# Antibody variants against an Aeromonas DUF2314 protein

The target was the DUF2314 domain-containing protein from Aeromonas: MKPYKLTNAEEKAAAFPNTFKLPDAEARASLGPGIYAKLGFEPCIENCPTERMWVLVLNRLEGQPYLYEGILKNDPEFFPPEMLSCYDVVHFSPEHILDILRP

The starting antibody Fv, numbered sequentially along each chain, was: VH: EVQLVQSGAEVKKPGASVKVSCKASGYTNPNYHIHWVRQAPGQGLEWIGYIPPIYITTTYRRKFQGRVTMTADTSTSTVYMELSSLRSEDTAVYYCARNDTDTGAFDYWGQGTLVTVSS VL: DVQVTQSPSSLSASVGDRVTITCRSSQSYDPGLLALLLSWYLHKPGKAPQLLIYEGSNRASGVPDRFSGSGSGTDFTLTISSLQPEDFATYYCQQDIGRQRTFGQGTKVEIK

The two are predicted to dock like this:
């Protein structure tokens, strides 16, 4: 299916509370179009590290398993272009958000 | 705790090849995010390329395509950069560096390996 | 290809001076993202480079508060608010775009 899984940032912050902080839960739940979210892309390859990349939010989703739809705005280092490229559609939810940028 | 230790200085003649090693320690086996950078005397830093975790055809700077090969030995956590058809302008200090998966920046660097190409 | 131009290429300054180094990217049509793809490094002869700033404005662990990064559009700055003796070095910006890493040509900060 997808060449990646998204890191659960809430679980990561709980596991490393002294070295890792997330944006507030309210902030992560209230994104809209034009905001950037940082997500962790875990390649579906054994022992391959996570790549953290920025996604531009395009839409909030209703009745879907994910709250947000966006497009990738980095050129991946750990994924060949045919697997994951800049401008690919990414679906995600507040628990996946590592950081927020409001331009 | 993270350390990148490189092989020692090399002296080579034009037309030869050189292979520099970079042994990583202090973190879980991640040969996949080691980049190589060089600096010739009096010049700035120059990115050479990296070893991807998945097969990717464009992982080297175009200038070095066809002359550089990067490989890894996962059993020893060692990455290698080989540069062939050496010229005098390849004289430089060669660094390996780790790309931090959280920031996208090079947070740990090897000590550097001087490669001298002279007739 | 992305071109990254630093200015000045060198400068002379005294301890305590405020120093500003600029980095300009040739990539202009996605300016919000360019700030996120820029890092700054310090390099002294005989030493490995040292990361100072990542994602345009975030200080790396252990980097003193006198170092700050900022930028908008295609123009980015590294500021040293009060130059210290250990800050005489060459500074490089780096962009990460197009599956390539591009360093600026460097800015040498020398003692006056």
């Amino acid at each position: 299916m997808k060449p990646y899984k998204l890191t659960n940032a809430e679980e990561k912050a709980a596991a490393f509370p002294n070295t890792f902080k997330l944006p507030d839960a309210e902030a992560r739940a209230s994104l809209g179009p034009g905001i950037y979210a940082k997500l962790g892309f875990e390649p579906c390859i054994e022992n391959c590290p996570t790549e953290r990349m920025w996604v531009l939010v395009l839409n909030r989703l209703e009745g879907q398993p994910y709250l947000y739809e966006g497009i990738l705005k980095n050129d991946p280092e750990f994924f060949p272009p045919e697997m994951l490229s800049c401008y690919d559609v990414v679906h995600f939810s507040p628990e996946h958000i590592l950081d927020i940028l409001r331009p | 705790e993270v350390q990148l230790v490189q092989s020692g200085a090399e002296v080579k003649k034009p037309g030869a090849s050189v292979k520099v090693s970079c042994k990583a320690s202090g973190y879980t086996n991640p040969n996949y995010h080691i980049h190589w950078v060089r600096q010739a005397p009096g010049q700035g830093l120059e990115w050479i390329g990296y070893i991807p975790p998945i097969y990717i055809t464009t992982t080297y700077r175009r200038k070095f395509q066809g002359r550089v090969t990067m490989t890894a030995d996962t059993s020893t956590s060692t990455v290698y950069m080989e540069l062939s058809s050496l010229r005098s302008e390849d004289t430089a200090v060669y660094y390996c560096a780790r790309n931090d998966t959280d920031t996208g920046a090079f947070d740990y660097w090897g000590q550097g390996t001087l490669v001298t190409v002279s007739s | 290809d992305v071109q990254v131009t630093q200015s000045p290429s060198s400068l002379s300054a005294s301890v305590g001076d405020r120093v500003t180094i600029t980095c300009r990217s040739s990539q202009s049509y996605d300016p919000g993202l360019l700030a996120l793809l820029l890092s700054w490094y310090l390099h002294k002869p005989g030493k490995a480079p040292q990361l100072l700033i990542y994602e345009g404005s975030n200080r790396a662990s252990g980097v003193p508060d006198r170092f700050s990064g900022s930028g908008s559009g295609t123009d980015f700055t590294l500021t040293i608010s009060s130059l210290q003796p250990e800050d005489f070095a060459t500074y490089y910006c780096q962009q990460d775009i197009g599956r390539q890493r591009t360093f600026g040509q460097g800015t040498k900060v020398e003692i006056k």

All structures were computed and every binding outcome was inferred from them, with nothing measured.

Trial 1. Heavy-chain H33S, in CDR-H1, gave a predicted gain and became the running best. Histidine had rested against target Pro49 and Phe78, whereas serine formed a hydrogen bond with target Glu77. Heavy-chain Asn31 also replaced its neighbour Tyr32 against Pro49. A small hydroxyl side chain probably suited the space beside the glutamate better than a ring.

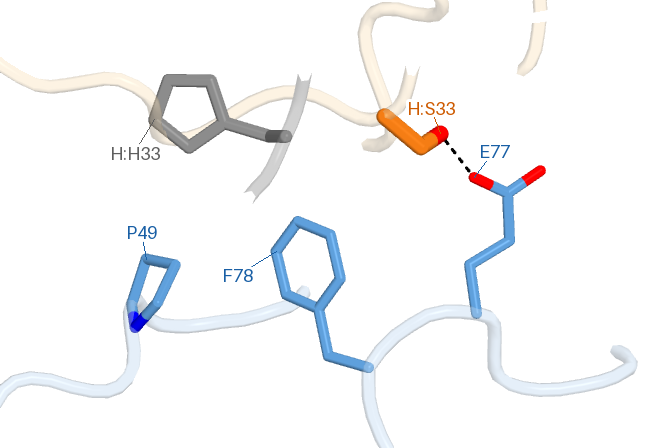
Heavy-chain H33S, with the old side chain in gray, the new one in orange, and target Pro49, Glu77 and Phe78 in blue. Only one of the repeated predictions is pictured each time, with dashes for its possible hydrogen bonds; the discussion ignores those that don't recur across predictions.

Trial 2. Heavy-chain I56Q, in CDR-H2, brought a predicted gain and was carried forward with H33S. Isoleucine had touched target Phe78 and Phe79, while glutamine found no lasting partner. The benefit may have been indirect: heavy-chain Asn29 and Asn31 gained hydrogen bonds to the backbone of target Asn47, and heavy-chain Ser33 settled against target Glu77.

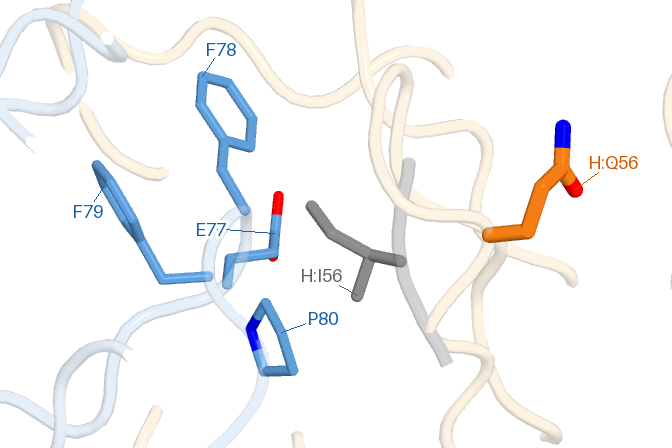
Heavy-chain I56Q beside target Glu77, Phe78, Phe79 and Pro80.

Trial 3. Light-chain R101Y, in CDR-L3, left the prediction about level and was not kept. Arginine's salt bridge to target Glu77 became a hydrogen bond from tyrosine, suggesting that a neutral donor could stand in for the positive charge.

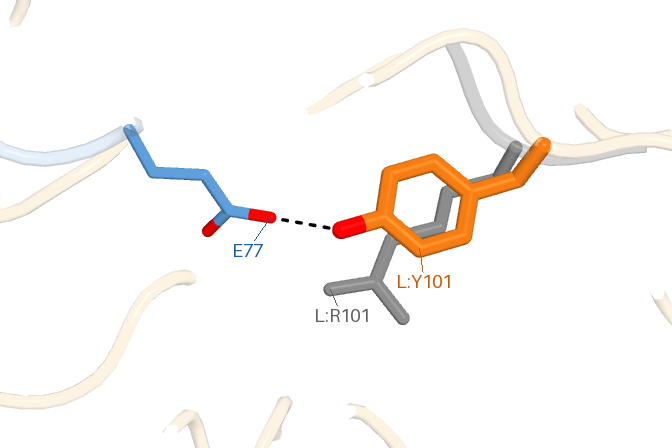
Light-chain R101Y with target Glu77.

Trial 4. Heavy-chain P52G, in CDR-H2, made little predicted difference, so proline stayed. It had only grazed target Glu77 and Phe78, and glycine just brushed Glu77. The ring apparently had little direct contribution to lose.

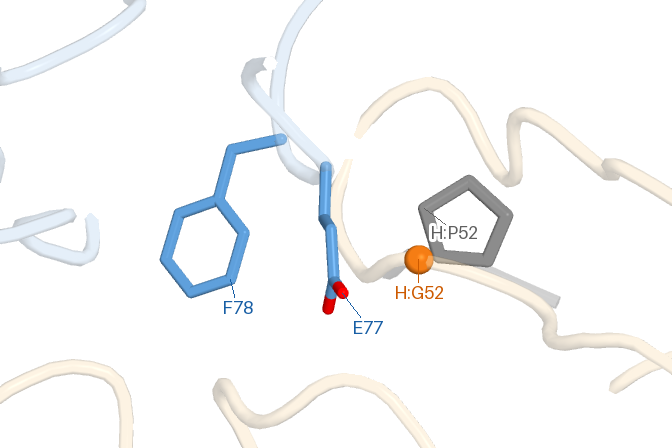
Heavy-chain P52G near target Glu77 and Phe78.

Trial 5. Heavy-chain Y55F + light-chain Y29D roughly matched the running best and were set aside. In CDR-H2, phenylalanine kept tyrosine's contacts with target Pro80 and Met83 but exchanged Ile45 and Phe79 for Pro43. In CDR-L1, the short aspartate scarcely reached target Tyr87, which tyrosine had leaned against. Both mutations may have been harmless, or their effects may have cancelled.

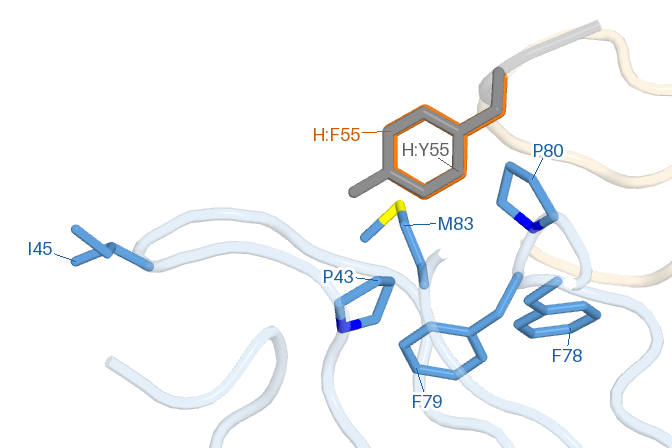
Heavy-chain Y55F among target Pro43, Ile45, Phe79, Pro80 and Met83.

Trial 6. With heavy-chain N99F, in CDR-H3, the prediction held steady, and asparagine remained. Its hydrogen bond to target Glu77 gave way to a ring lying against Glu77 and Phe78. The added packing may have offset the missing bond.

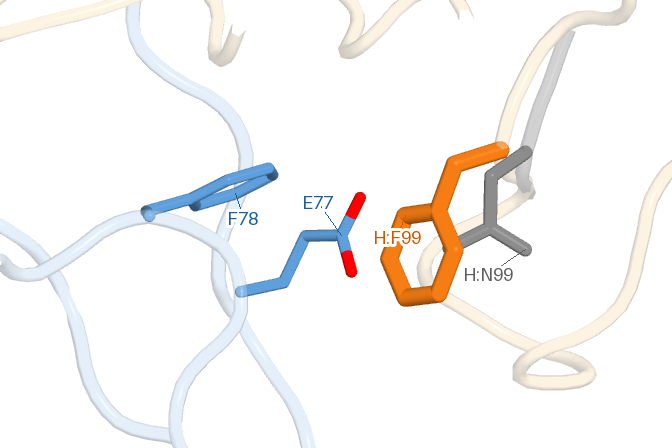
Heavy-chain N99F beside target Glu77 and Phe78.

Trial 7. Heavy-chain P52V produced neither a predicted gain nor a loss and was dropped. Valine made fuller contact with target Phe78 than proline had, but neighbouring heavy-chain Pro53 lost touch with that ring. Together with the glycine result, this suggested a position tolerant of different small residues.

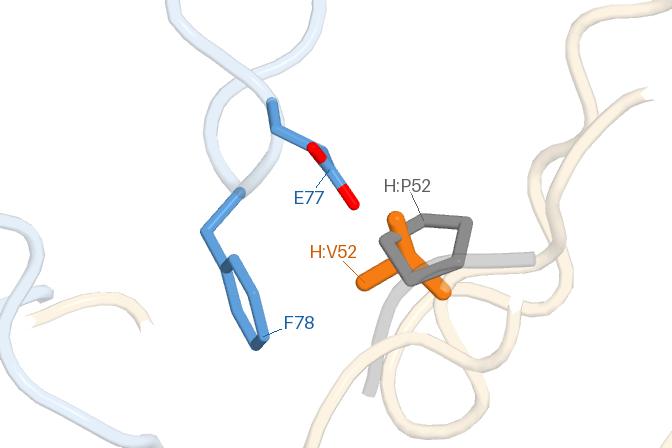
Heavy-chain P52V with target Glu77 and Phe78.

Trial 8. Light-chain Y29T came out about even, leaving the running best unchanged. Threonine gave up tyrosine's contact with target Tyr87 and made no stable replacement, although heavy-chain Thr101 gained a hydrogen bond to the backbone of target Arg52. As in trial 5, the aromatic ring appeared dispensable.

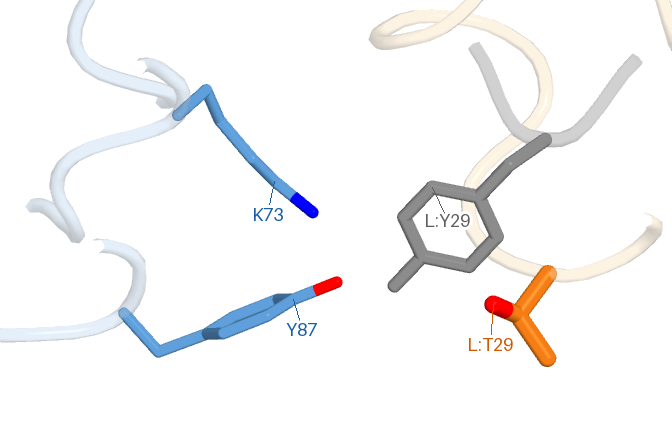
Light-chain Y29T near target Lys73 and Tyr87.

Trial 9. Heavy-chain I54L, in CDR-H2, had no appreciable predicted effect and was not adopted. Isoleucine had contacted target Pro43, Cys48 and Phe78, while leucine met Ile45 and Cys48. This hydrophobic patch seemed to accept either branching pattern.

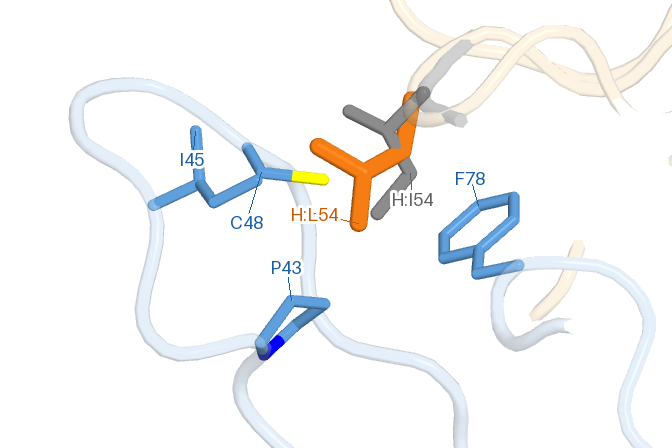
Heavy-chain I54L among target Pro43, Ile45, Cys48 and Phe78.

Trial 10. Heavy-chain T57W, in CDR-H2, was predicted to be neutral, and threonine stayed. Where threonine had touched only target Pro80, tryptophan spread across Phe78, Phe79 and Pro80 and hydrogen-bonded to the Phe78 backbone. The contacts did not explain why this broader footprint brought no advantage.

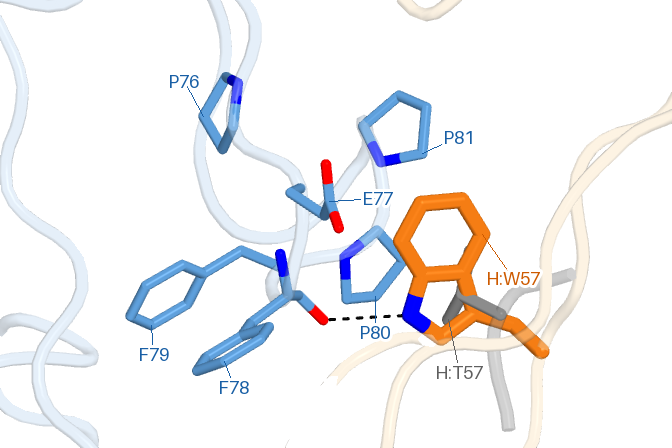
Heavy-chain T57W along the target loop from Pro76 to Pro81.

Trial 11. Light-chain D30W + G98Y led to a predicted loss and were discarded. In CDR-L1, aspartate had made a salt bridge to target Lys73 and a hydrogen bond to target Tyr36, whereas tryptophan simply lay against Lys73 and Tyr87. In CDR-L3, tyrosine preserved glycine's backbone hydrogen bond to target Asp75. Losing the charge pair was a plausible cause, but neither mutation was tried alone.

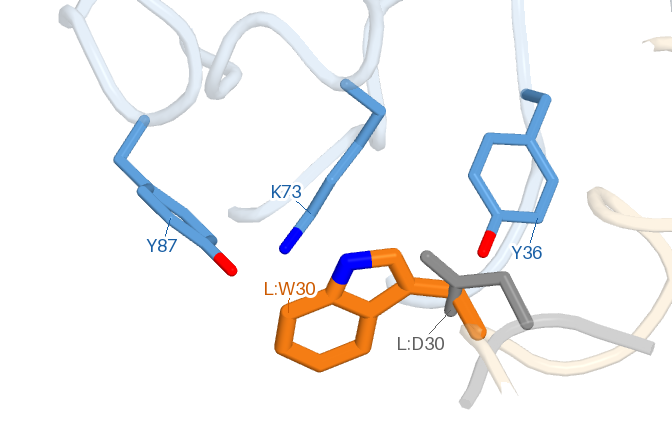
Light-chain D30W with target Tyr36, Lys73 and Tyr87.

Trial 12. Heavy-chain N31D, in CDR-H1, caused a predicted loss, so asparagine was retained. It had hydrogen-bonded to the backbone of target Asn47 and rested on Pro49, while aspartate only skimmed target Pro49 and Phe78. A charged group is costly to pull out of water, which may have kept aspartate from settling against the nonpolar proline.

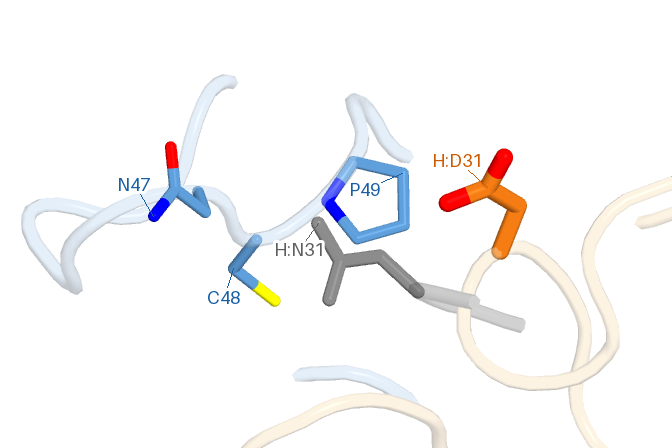
Heavy-chain N31D beside target Asn47, Cys48 and Pro49.

Trial 13. Heavy-chain D102W, in CDR-H3, ranked alongside the running best and went no further. Aspartate's salt bridge to target Arg52 disappeared, but tryptophan lay against target Lys38, Arg52 and Leu98, and its backbone hydrogen-bonded to Lys38. An aromatic ring can pair well with long, positively charged side chains, which perhaps compensated.

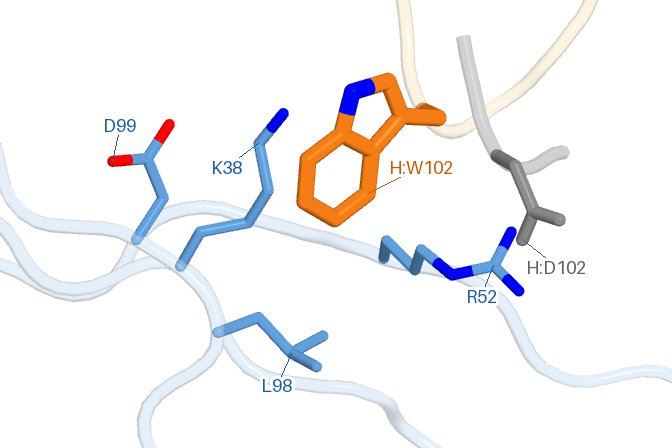
Heavy-chain D102W among target Lys38, Arg52, Leu98 and Asp99.

Trial 14. Light-chain Y29E + L33T, both in CDR-L1, delivered a large predicted gain and joined the running best. Tyrosine had merely touched target Tyr87, whereas glutamate hydrogen-bonded to it and formed a salt bridge with target Lys73. Leucine had contacted target Tyr36, Trp54 and Lys73, while threonine kept Lys73 and hydrogen-bonded to Tyr36 through both side chain and backbone. The backbone of light-chain Pro31 also bonded to Tyr36. Glutamate may have supplied the reach that aspartate lacked and the charge that threonine lacked at position 29, but the gain could not be assigned to either mutation alone.

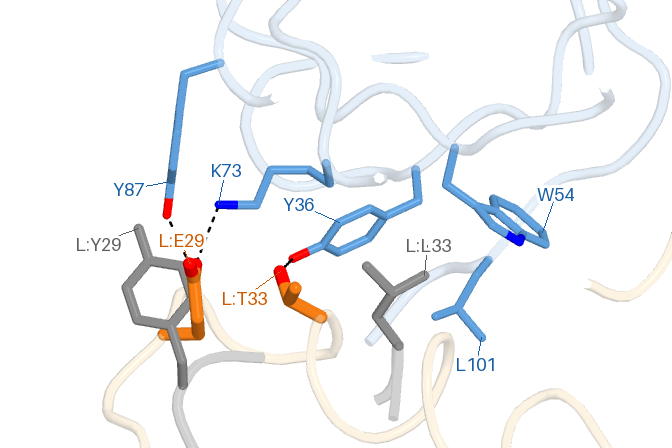
Light-chain Y29E + L33T with target Tyr36, Trp54, Lys73, Tyr87 and Leu101.

Trial 15. Heavy-chain T57I left the prediction essentially where it was and was not kept. Isoleucine sat against target Pro80 just as threonine had. As with tryptophan, extra hydrophobic surface here seemed to offer little.

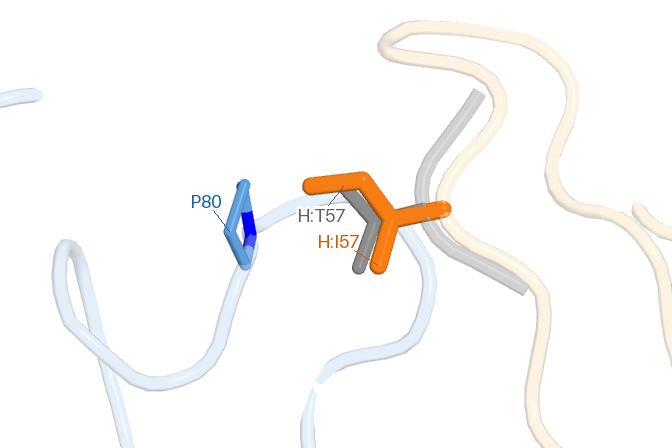
Heavy-chain T57I beside target Pro80.

Trial 16. Heavy-chain N31T showed no clear predicted change, and the running best stood. Threonine lost the hydrogen bond to the backbone of target Asn47 but stayed against Pro49. That bond thus looked dispensable, pointing to charge or weaker Pro49 contact as the likelier trouble with aspartate.

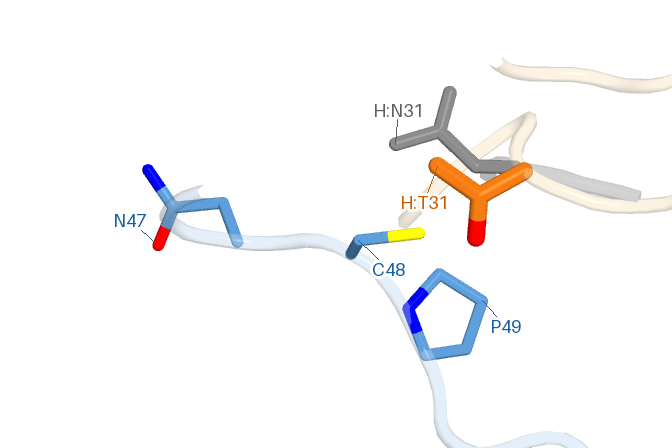
Heavy-chain N31T near target Asn47, Cys48 and Pro49.

The best design overall carried heavy-chain H33S + I56Q and light-chain Y29E + L33T, with a confidently modelled interface and a large predicted gain over the start. Its sequence was: VH: EVQLVQSGAEVKKPGASVKVSCKASGYTNPNYSIHWVRQAPGQGLEWIGYIPPIYQTTTYRRKFQGRVTMTADTSTSTVYMELSSLRSEDTAVYYCARNDTDTGAFDYWGQGTLVTVSS VL: DVQVTQSPSSLSASVGDRVTITCRSSQSEDPGTLALLLSWYLHKPGKAPQLLIYEGSNRASGVPDRFSGSGSGTDFTLTISSLQPEDFATYYCQQDIGRQRTFGQGTKVEIK

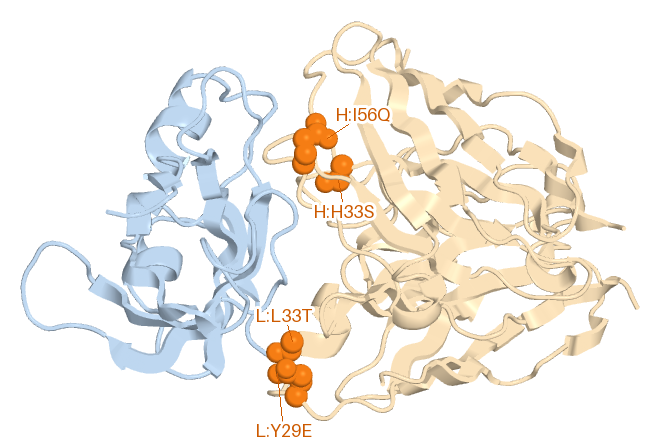
The whole final complex, with the target in pale blue, the binder in pale orange and side chains that differ from the start as orange spheres.

The predictions most strongly favored a polar CDR-L1 facing target Lys73, Tyr36 and Tyr87. Acidic light-chain Glu29 and Asp30 paired with the lysine, while the small hydroxyl side chain of light-chain Thr33 bonded to Tyr36. Target Glu77 was another focus, met by donors at heavy-chain Ser33, His35 and Asn99 and light-chain Arg101. Serine was favored over histidine at heavy-chain 33, while Asn99 and Arg101 each tolerated an aromatic replacement.

Around these polar sites, the favored design placed hydrophobic heavy-chain Pro53, Ile54 and Tyr55 over the target patch containing Ile45, Phe78 and Pro80, and light-chain Leu36 against target Trp54. Acidic light-chain Glu55 and heavy-chain Asp102 met the target's basic Lys38 and Arg52 region, although tryptophan served about as well at heavy-chain 102. The predictions also preferred glutamine to isoleucine at heavy-chain 56, and an uncharged residue against target Pro49 at heavy-chain 31.

They argued against aspartate at heavy-chain 31 and against placing bulky aromatics together at light-chain 30 and 98. Extra hydrophobic contact at heavy-chain 52, 57 or 99 was tolerated but brought no predicted gain.